# Side-chain swaps in an antibody Fv against ribosomal protein uL23

The site on Thermus thermophilus large ribosomal subunit protein uL23 posed a mixed chemical problem: a binder had to cover hydrophobic side chains while accommodating exposed backbone groups and loops rich in lysine and arginine. All structures and binding outcomes described here were computed, and none was measured.

Target: MKTAYDVILAPVLSEKAYAGFAEGKYTFWVHPKATKTEIKNAVETAFKVKVVKVNTLHVRGKKKRLGRYLGKRPDRKKAIVQVAPGQKIEALEGLI

Starting Fv: VH: QVQLVQSGAEVKKPGSSVKVSCKASGYRLIVYRLHWVRQAPGQGLEWMGEIFLLLDATDYNQRFKGRVTITADESTSTAYMELSSLRSEDTAVYYCARLVEEYDPETSIWGQGTLVTVSS VL: DIVMTQTPLSLSVTPGQPASISCRSSQSLDPNSYNNNLHWYLQKPGQSPQLLIYEVSNRASGVPDRFSGSGSGTDFTLKISRVEAEDVGVYYCMQSLQSPYTFGQGTKLEIK

This is the structural model for those sequences.
């Protein structure tokens, strides 16, 4: 998994995520296997910003019954990305 | 309500190109990947490619060997699929769609389809 | 490309009876123990396809509980516990593990 296209799945557009824009924080759904370094590189490449911090959050998959098989929705991952002071991700700012 | 509304049917000659439009309403086009899928008469579904406008990125089925181009314009909330060097076997209904999304799986929706007929 | 093979290609079912459709992939769809790369679509006559089951076993919004999905690895199954007249159409499995995304050939369900 090497490119921003493989790492960044979608923006998170909750009220909490929007509140973070004022602090230069942007939240994304990311590939579950993406590392913090891969996320940093993906965001910097895709949006031409400097990323100073990446925090990741595990979102637990729910278990489901599959006839006689026990299945589970895959775990999901959010990343909160802090950009350098004075920078913005304009594509996300325009969504508000 | 979320909708994908496509341009009308087209009749084309072999060797020409077609550009099908797909207008999204009820959501922001930049947020979700948008796919193009076609269905030849009496046949199954064939994935053509996708666009993720947030990243200005596309991914294409290599079976089309560079004949397909997918673009989108957030300001008009419209995506486009252009297929060039048309052949009779390109006769099909072309769909734009939001396919299943692992982070928001209940938002799958398809356009109504656009019939493109390629006749010699 | 991952090849998706459905069996049977056609079903004729008496109303009220169960139906089962198999989908086999040419390679494992859960190589990292994630079970989220196999989906089922239904195309009713004259309509666009619609999502029926996502991520192997989850019913899409508005889908009746008589529909269920199961499977892992290369073998997946869609079951209808009691077929109704409104269930007619063509059922497709689709993999989203890797590009190009690919569909099975389709299974046409008809009422006897």
């Amino acid at each position: 998994m090497k490119t921003a296209y493989d790492v960044i799945l979608a923006p998170v557009l909750s009220e909490k995520a929007y509140a973070g824009f004022a602090e230069g924080k942007y939240t994304f759904w990311v590939h579950p296997k993406a590392t913090k370094t891969e996320i940093k590189n993906a965001v910097e490449t895709a949006f031409k910003v400097k990323v100073v911090k990446v925090n990741t959050l595990h979102v637990r998959g729910k278990k489901k019954r599959l006839g006689r098989y026990l299945g589970k929705r895959p775990d999901r991952k959010k990343a909160i990305v802090q950009v350098a002071p004075g920078q913005k991700i304009e594509a996300l700012e325009g969504l508000i | 309500q979320v909708q994908l509304v496509q341009s009308g049917a087209e009749v084309k000659k072999p060797g020409s190109s077609v550009k099908v439009s797909c207008k999204a309403s009820g959501y922001r086009l930049i947020v979700y990947r948008l796919h193009w899928v076609r269905q030849a008469p009496g046949q199954g579904l064939e994935w053509m490619g996708e666009i993720f406008l947030l990243l200005d990125a596309t991914d294409y089925n290599q079976r089309f060997k560079g004949r397909v181009t997918i673009t989108a314009d957030e300001s008009t909330s419209t995506a486009y699929m252009e297929l060039s060097s048309l052949r009779s076997e390109d006769t099909a209904v072309y769909y734009c769609a939001r396919l299943v999304e692992e982070y928001d799986p209940e938002t799958s929706i398809w356009g109504q389809g656009t019939l493109v007929t390629v006749s010699s | 490309d991952i090849v998706m093979t459905q069996t049977p290609l056609s079903l004729s079912v008496t109303p009220g009876q169960p139906a089962s459709i198999s989908c086999r992939s040419s390679q494992s769809l859960d190589p990292n123990s994630y079970n989220n790369n196999l989906h089922w679509y239904l195309q009713k006559p004259g309509q666009s396809p619609q999502l029926l089951i996502y991520e192997v076993s989850n019913r899409a919004s508005g889908v009746p509980d008589r529909f269920s999905g199961s499977g892992s690895g290369t073998d997946f199954t869609l079951k209808i516990s009691r077929v109704e007249a409104e269930d007619v159409g063509v059922y497709y499995c689709m993999q989203s593990l890797q590009s190009p995304y690919t569909f099975g050939q389709g299974t046409k369900l008809e009422i006897k």

Binder residues carry the prefix H: (heavy chain) or L: (light chain), and target residues carry none. Numbering is sequential along each chain and follows no antibody scheme. Each step was made on, and compared with, the best design so far.

## Step 1: H:L54Y + H:A57I + L:N32D

H:Leu54 lay against Pro11, Phe47 and Leu92, H:Ala57 against Tyr5, and L:Asn32 against Lys33. With these swaps, predicted affinity fell sharply. No reliable binding geometry emerged, so crowding by the larger CDR-H2 side chains remained a conjecture.

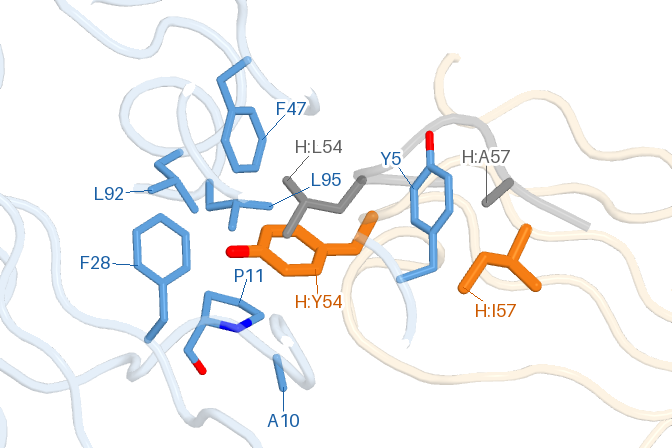
H:L54Y + H:A57I near Tyr5, Pro11 and Phe47, with old side chains gray, new ones orange and target residues blue. The close-ups each come from a single predicted structure, whose polar contacts are dashed; the description keeps to bonds found in a majority of the models.

## Step 2: H:V31I + L:Y34F

H:Val31 in CDR-H1 touched Pro11, Leu13 and Leu95, while L:Tyr34 in CDR-L1 touched Pro32, Lys33 and Pro74. The pair appeared to leave modelled affinity lower. H:Ile31 kept only Leu13, L:Phe34 moved to Gly71 and Lys72, and H:Arg33 lost its hydrogen bond to the Tyr5 side chain. Poorer hydrophobic coverage may have contributed.

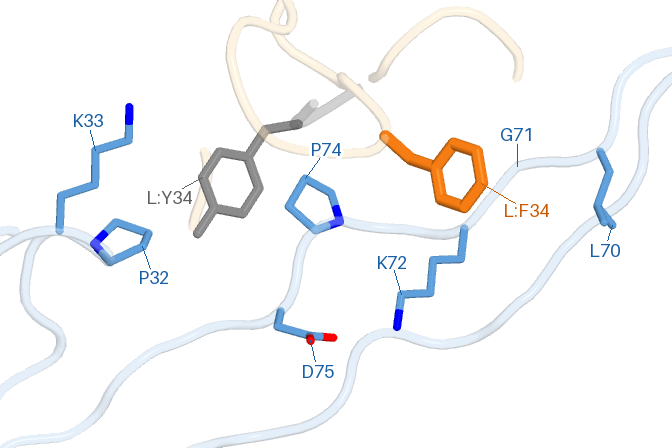
L:Y34F with Pro32, Lys33, Gly71, Lys72 and Pro74.

## Step 3: H:R33L + H:Y103I + L:N35F

H:Arg33 hydrogen-bonded to Tyr5 and the backbone of Tyr5 and Ile8. H:Tyr103 in CDR-H3 contacted Leu9, Ala10, Trp29 and Arg76, and L:Asn35 grazed Lys72. The combination was predicted to be unfavorable for binding. The Fv shifted, H:Ile103 kept only Leu9 and Trp29, and the other new residues found no steady partner. Leucine's inability to replace arginine's hydrogen bonds was one likely cost.

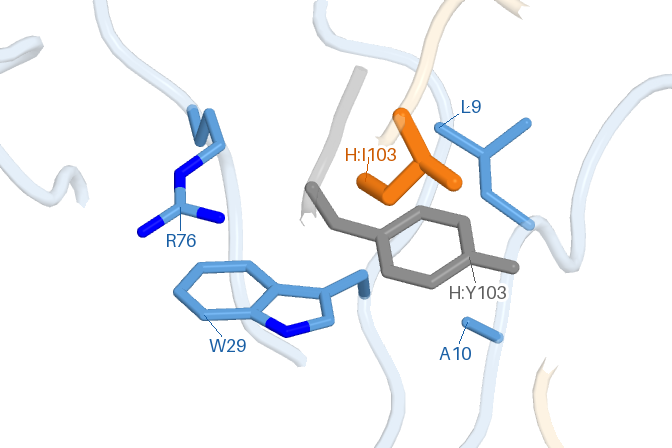
H:Y103I with Leu9, Ala10, Trp29 and Arg76.

## Step 4: H:T58F + L:Y34W + L:N36Y

H:Thr58 brushed Tyr5, L:Tyr34 covered Pro32, Lys33 and Pro74, and L:Asn36 also met Pro74. With these aromatic swaps, computed affinity fell slightly. In an altered pose, L:Trp34 spread over a patch including Asp6, Val7, His31 and Lys33, while the other two made no lasting contact. Its gains may have partly offset the Tyr5 interactions lost by H:Arg33 and H:Asp59.

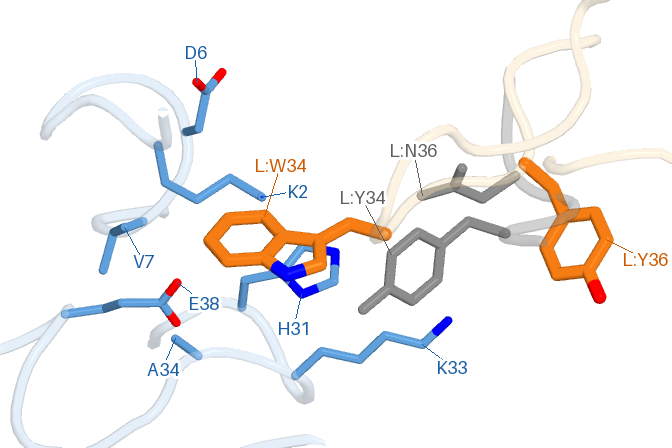
L:Y34W + L:N36Y near Asp6, His31 and Lys33, with the old binder overlaid on the new pose.

## Step 5: H:R28V + H:A57Y + L:S57Y

H:Arg28 rested on Leu95, H:Ala57 on Tyr5, and L:Ser57 in CDR-L2 on Leu66. These swaps seemed to leave predicted affinity lower. L:Tyr57 added Tyr69, but H:Val28 scarcely reached Leu95 and the binder moved. Hydrogen bonds from H:Arg33 and H:Glu50 to Tyr5 disappeared, perhaps because the bulky H:Tyr57 now lay against it.

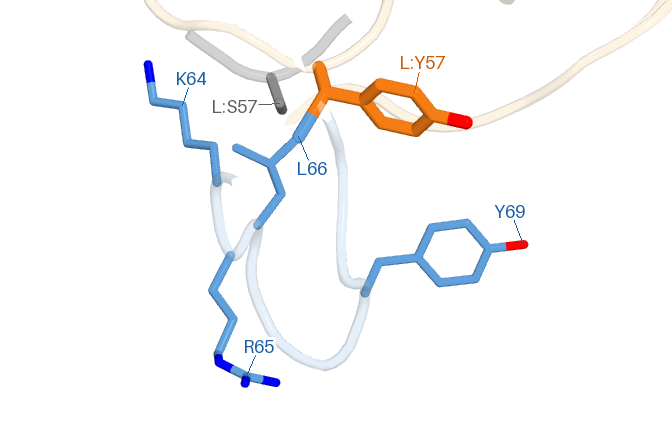
L:S57Y with Leu66 and Tyr69.

## Step 6: H:F52M + H:L54W + L:N58E

H:Phe52 contacted Tyr5 and Leu9, H:Leu54 occupied the Pro11, Phe47 and Leu92 patch, and L:Asn58 skimmed Lys64 and Arg73. The set was strongly unfavorable for predicted binding. The complex could not be modelled with confidence. As in step 1, a large aromatic had replaced H:Leu54, which suggested limited room there.

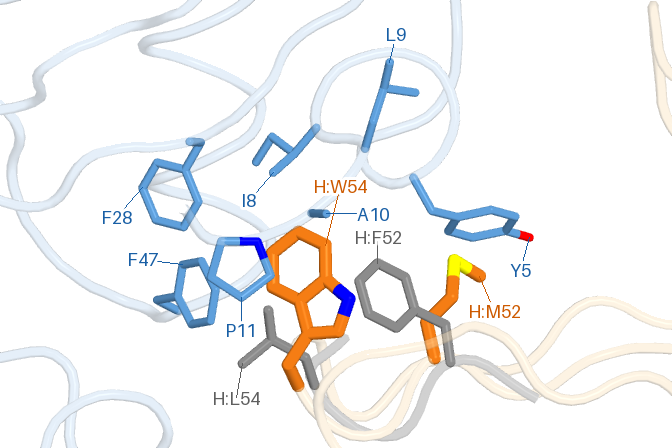
H:F52M + H:L54W with Tyr5, Leu9, Pro11 and Phe47.

## Step 7: H:R28M + H:A57D + H:D59V

H:Arg28 touched Leu95, and both H:Ala57 and H:Asp59 touched Tyr5. With these swaps, expected affinity fell steeply. The binder repositioned, H:Met28 turned to Leu13, H:Val59 disengaged, and H:Val31 lost Pro11 and Leu13. H:Asp57 stayed against Tyr5, where burying a charge may have been costly.

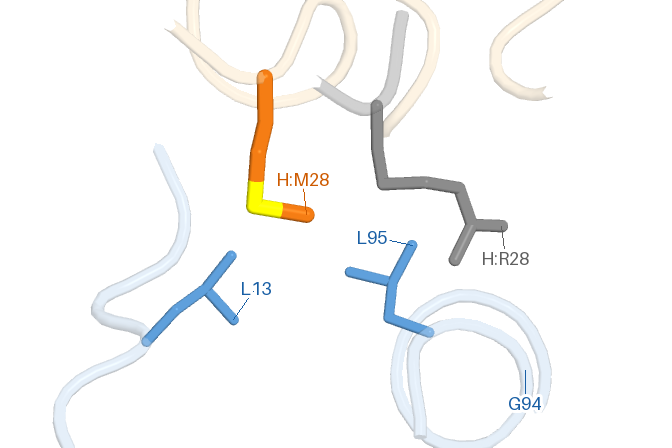
H:R28M with Leu13, Gly94 and Leu95.

## Step 8: H:E102Y + L:N32D

H:Glu102 in CDR-H3 made only glancing contact with Leu9, Pro32, Arg73 and Arg76, and L:Asn32 lay against Lys33. The pair appeared to leave predicted affinity higher and was carried forward. H:Tyr102 settled on Leu9, with its backbone hydrogen-bonded to Arg76, and L:Asp32 stayed beside Lys33. Aromatic packing, charge complementarity or both could have helped.

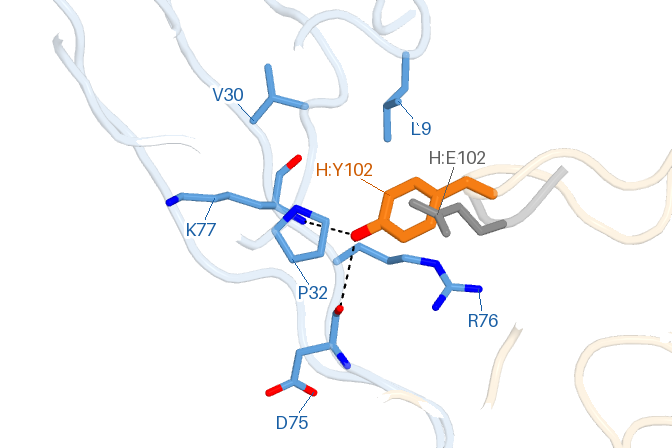
H:E102Y with Leu9, Pro32 and Arg76.

## Step 9: H:Y102W + L:N36I + L:N58W

H:Tyr102 engaged Leu9 and Arg76, L:Asn36 grazed Pro74, and L:Asn58 now touched Lys64 and hydrogen-bonded to Arg73. The swaps were about neutral for modelled binding and were not kept. H:Trp102 met Leu9, Pro32 and Arg76, L:Ile36 met Pro74, and L:Trp58 lay along Lys62 to Lys64 and Arg73. Added packing may have balanced the hydrogen bonds lost at the swapped positions.

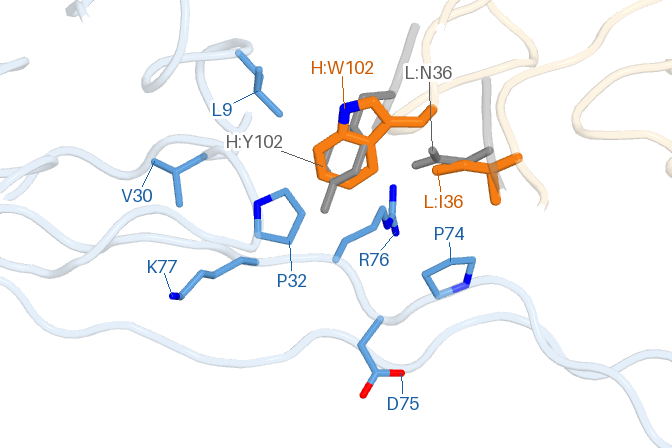
H:Y102W + L:N36I with Leu9, Pro32, Pro74 and Arg76.

## Step 10: H:V31L + H:P105E + L:N58W

H:Val31 spanned Pro11, Leu13 and Leu95, H:Pro105 brushed Arg76, and L:Asn58 engaged Lys64 and Arg73. With these swaps, computed affinity fell. H:Leu31 and H:Arg28 both lost their packing against Leu95, H:Glu105 only grazed Arg73, and L:Trp58 lay along Gly71 to Arg73. Together with step 2, this suggested that enlarging H:Val31 disturbed the fit of CDR-H1.

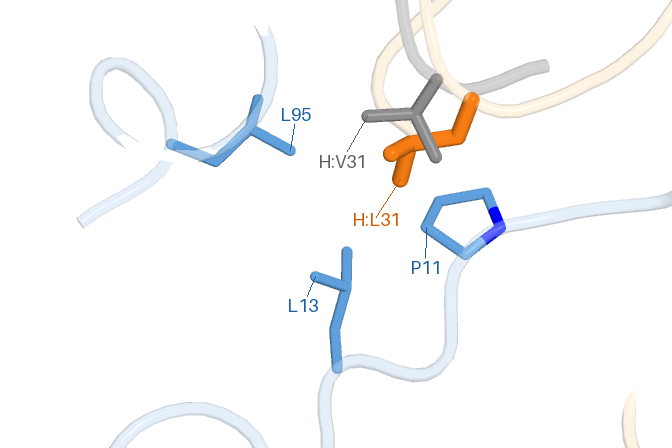
H:V31L with Pro11, Leu13 and Leu95.

## Step 11: H:F52S + H:L55R + L:N58W

H:Phe52 contacted Tyr5 and Leu9, H:Leu55 covered Tyr5, Ile8 and Phe47, and L:Asn58 met Lys64 and Arg73. The swaps seemed to leave predicted affinity about where it was, and none was retained. In a shifted pose, H:Ser52 lost contact, while H:Arg55 formed a salt bridge with Asp6 and a hydrogen bond to the Ile8 backbone. These interactions and broader packing by L:Trp58 plausibly compensated for lost hydrophobic contact.

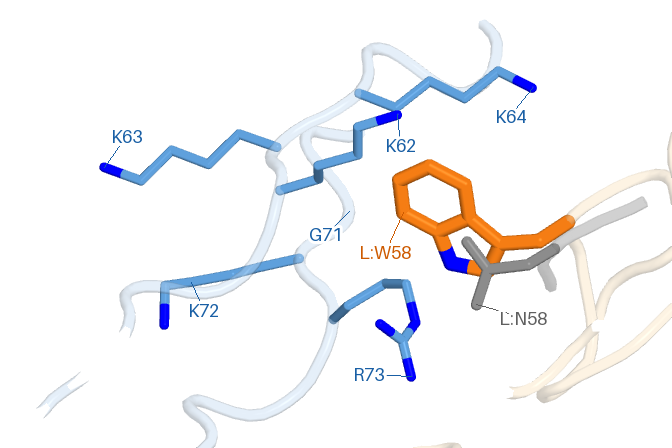
L:N58W with Lys62, Lys64, Lys72 and Arg73.

## Step 12: H:V31A + L:N35L + L:V56I

H:Val31 touched Pro11, Leu13 and Leu95, whereas neither light-chain residue had a steady partner. The set was roughly neutral for computed binding and was dropped. H:Ala31 kept only Pro11, L:Leu35 reached Pro32, and L:Ile56 remained unengaged. Gains elsewhere, including a salt bridge from H:Glu106 to Lys62, may have offset the losses.

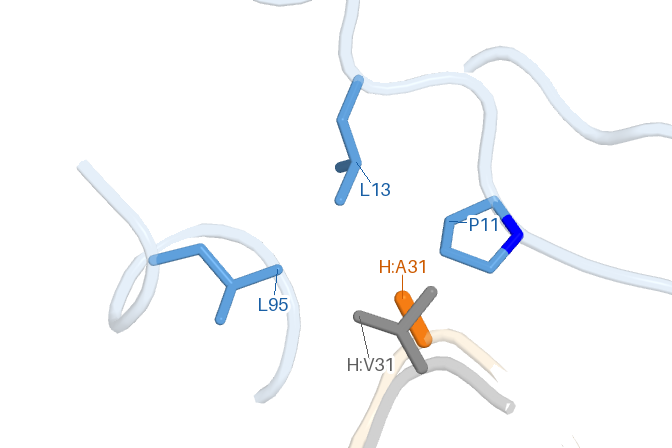
H:V31A with Pro11, Leu13 and Leu95.

## Step 13: H:Y32H + H:V100P + L:S33P

H:Tyr32 skimmed Leu13, and H:Val100 and L:Ser33 made no consistent target contact. With these swaps, predicted affinity rose, and all three were carried forward. None of the new residues engaged the target steadily, so their contacts did not explain the gain. The prolines may have restrained their loops in a suitable shape. Nearby, H:Pro105 gained Arg73, and the backbone hydrogen bond to Arg76 passed from H:Tyr102 to H:Tyr103.

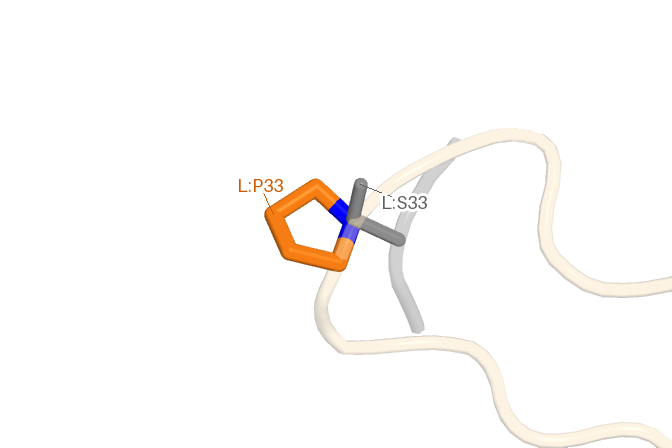
L:S33P, with no target residue close enough to be drawn.

## Step 14: H:L54F + H:T107V + L:N35L

H:Leu54 sat against Pro11, Phe47 and Leu92, H:Thr107 had no stable contact, and L:Asn35 grazed Pro74. The combination was unfavorable for modelled binding. H:Phe54 nevertheless added Ile8, Phe28 and Ala91, and L:Leu35 reached His31 and Pro32. H:Tyr103 lost its hydrogen bond to Arg76, so the extra packing may have come at the expense of fit elsewhere.

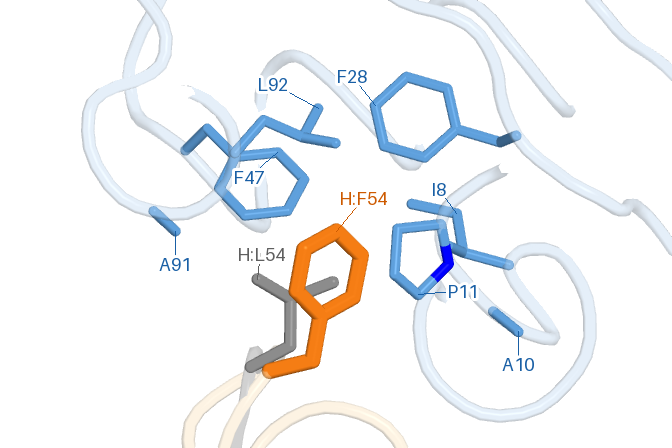
H:L54F with Ile8, Pro11, Phe28, Phe47 and Leu92.

## Step 15: H:I30K + H:V31A + L:N35L

H:Ile30 touched Leu95, H:Val31 touched Pro11 and Leu13, and L:Asn35 brushed Pro74. The swaps appeared to leave predicted affinity slightly higher and were kept. H:Lys30 lay along Ala91 and Leu95 and hydrogen-bonded to the Ala91 backbone, H:Ala31 retained Pro11, and L:Leu35 had no steady partner. Lysine, with its aliphatic stem and polar tip, was a plausible contributor, since the other two swaps had appeared in the neutral step 12, albeit in a different background.

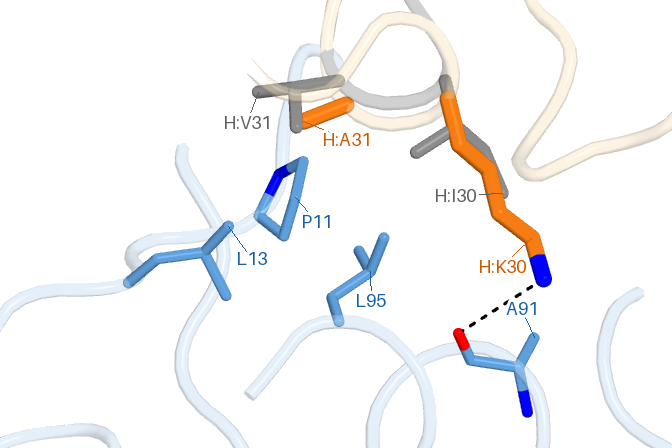
H:I30K + H:V31A with Pro11, Leu13, Ala91 and Leu95.

## Step 16: H:R28V + H:R33M + L:N58D

H:Arg28 hydrogen-bonded to the backbone of Gly94 and Leu95, and H:Arg33 to that of Tyr5, Ile8 and Leu9, while L:Asn58 grazed Lys64. With these swaps, expected affinity fell. The binder moved, H:Val28 met Leu13, and H:Met33 and L:Asp58 made only marginal contact. Losing the arginines' hydrogen bonds probably outweighed a new salt bridge between L:Asp32 and Lys33.

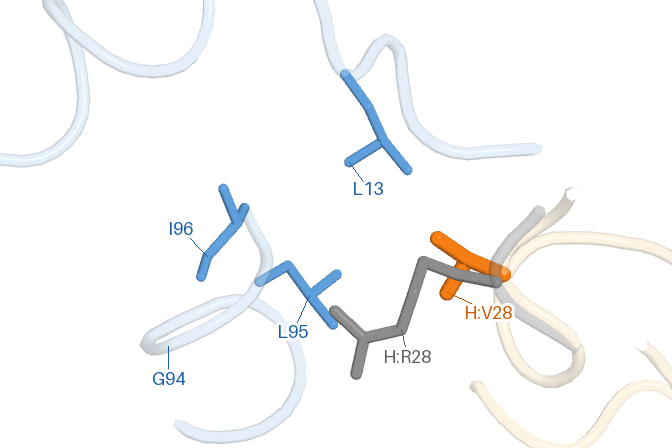
H:R28V with Leu13, Gly94 and Leu95.

## The resulting design

The best design overall came from step 15 and carried H:I30K + H:V31A + H:Y32H + H:V100P + H:E102Y + L:N32D + L:S33P + L:N35L. It was predicted to bind far better than the starting Fv, through a confidently modelled interface.

Final Fv: VH: QVQLVQSGAEVKKPGSSVKVSCKASGYRLKAHRLHWVRQAPGQGLEWMGEIFLLLDATDYNQRFKGRVTITADESTSTAYMELSSLRSEDTAVYYCARLPEYYDPETSIWGQGTLVTVSS VL: DIVMTQTPLSLSVTPGQPASISCRSSQSLDPDPYLNNLHWYLQKPGQSPQLLIYEVSNRASGVPDRFSGSGSGTDFTLKISRVEAEDVGVYYCMQSLQSPYTFGQGTKLEIK

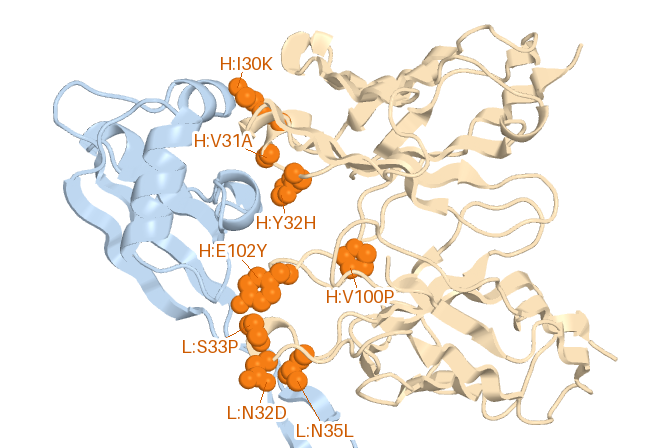
The final complex, with the target pale blue, the binder pale orange and side chains that differ from the start as orange spheres.

## What the predictions favored

Because swaps always came in groups, preferences at single positions remained inferences. The heavy chain carried most of the interface. The predictions favored long hydrogen-bond donors directed at exposed target backbone, namely H:Arg28, H:Arg33 and, more tentatively, H:Lys30. They also favored aromatics over Leu9, as in H:Tyr102 and H:Tyr103, and the aliphatic H:Leu54 against Pro11, Phe47 and Leu92. H:Glu50, H:Phe52, H:Leu55, H:Ala57 and H:Asp59 surrounded Tyr5, although a polar alternative to H:Phe52 and H:Leu55 was tolerated. The light chain supplied L:Tyr34 against His31 and Pro32 and the acidic L:Glu55 against Arg73, while H:Pro100 and L:Pro33 may have supported loop shape.

The predictions argued against aromatics in place of H:Leu54, enlargement of H:Val31 or H:Ala57, nonpolar replacements for H:Arg28 or H:Arg33, and loss of hydrogen bonds to the Tyr5 side chain. Added bulk often made new contacts without improving predicted binding.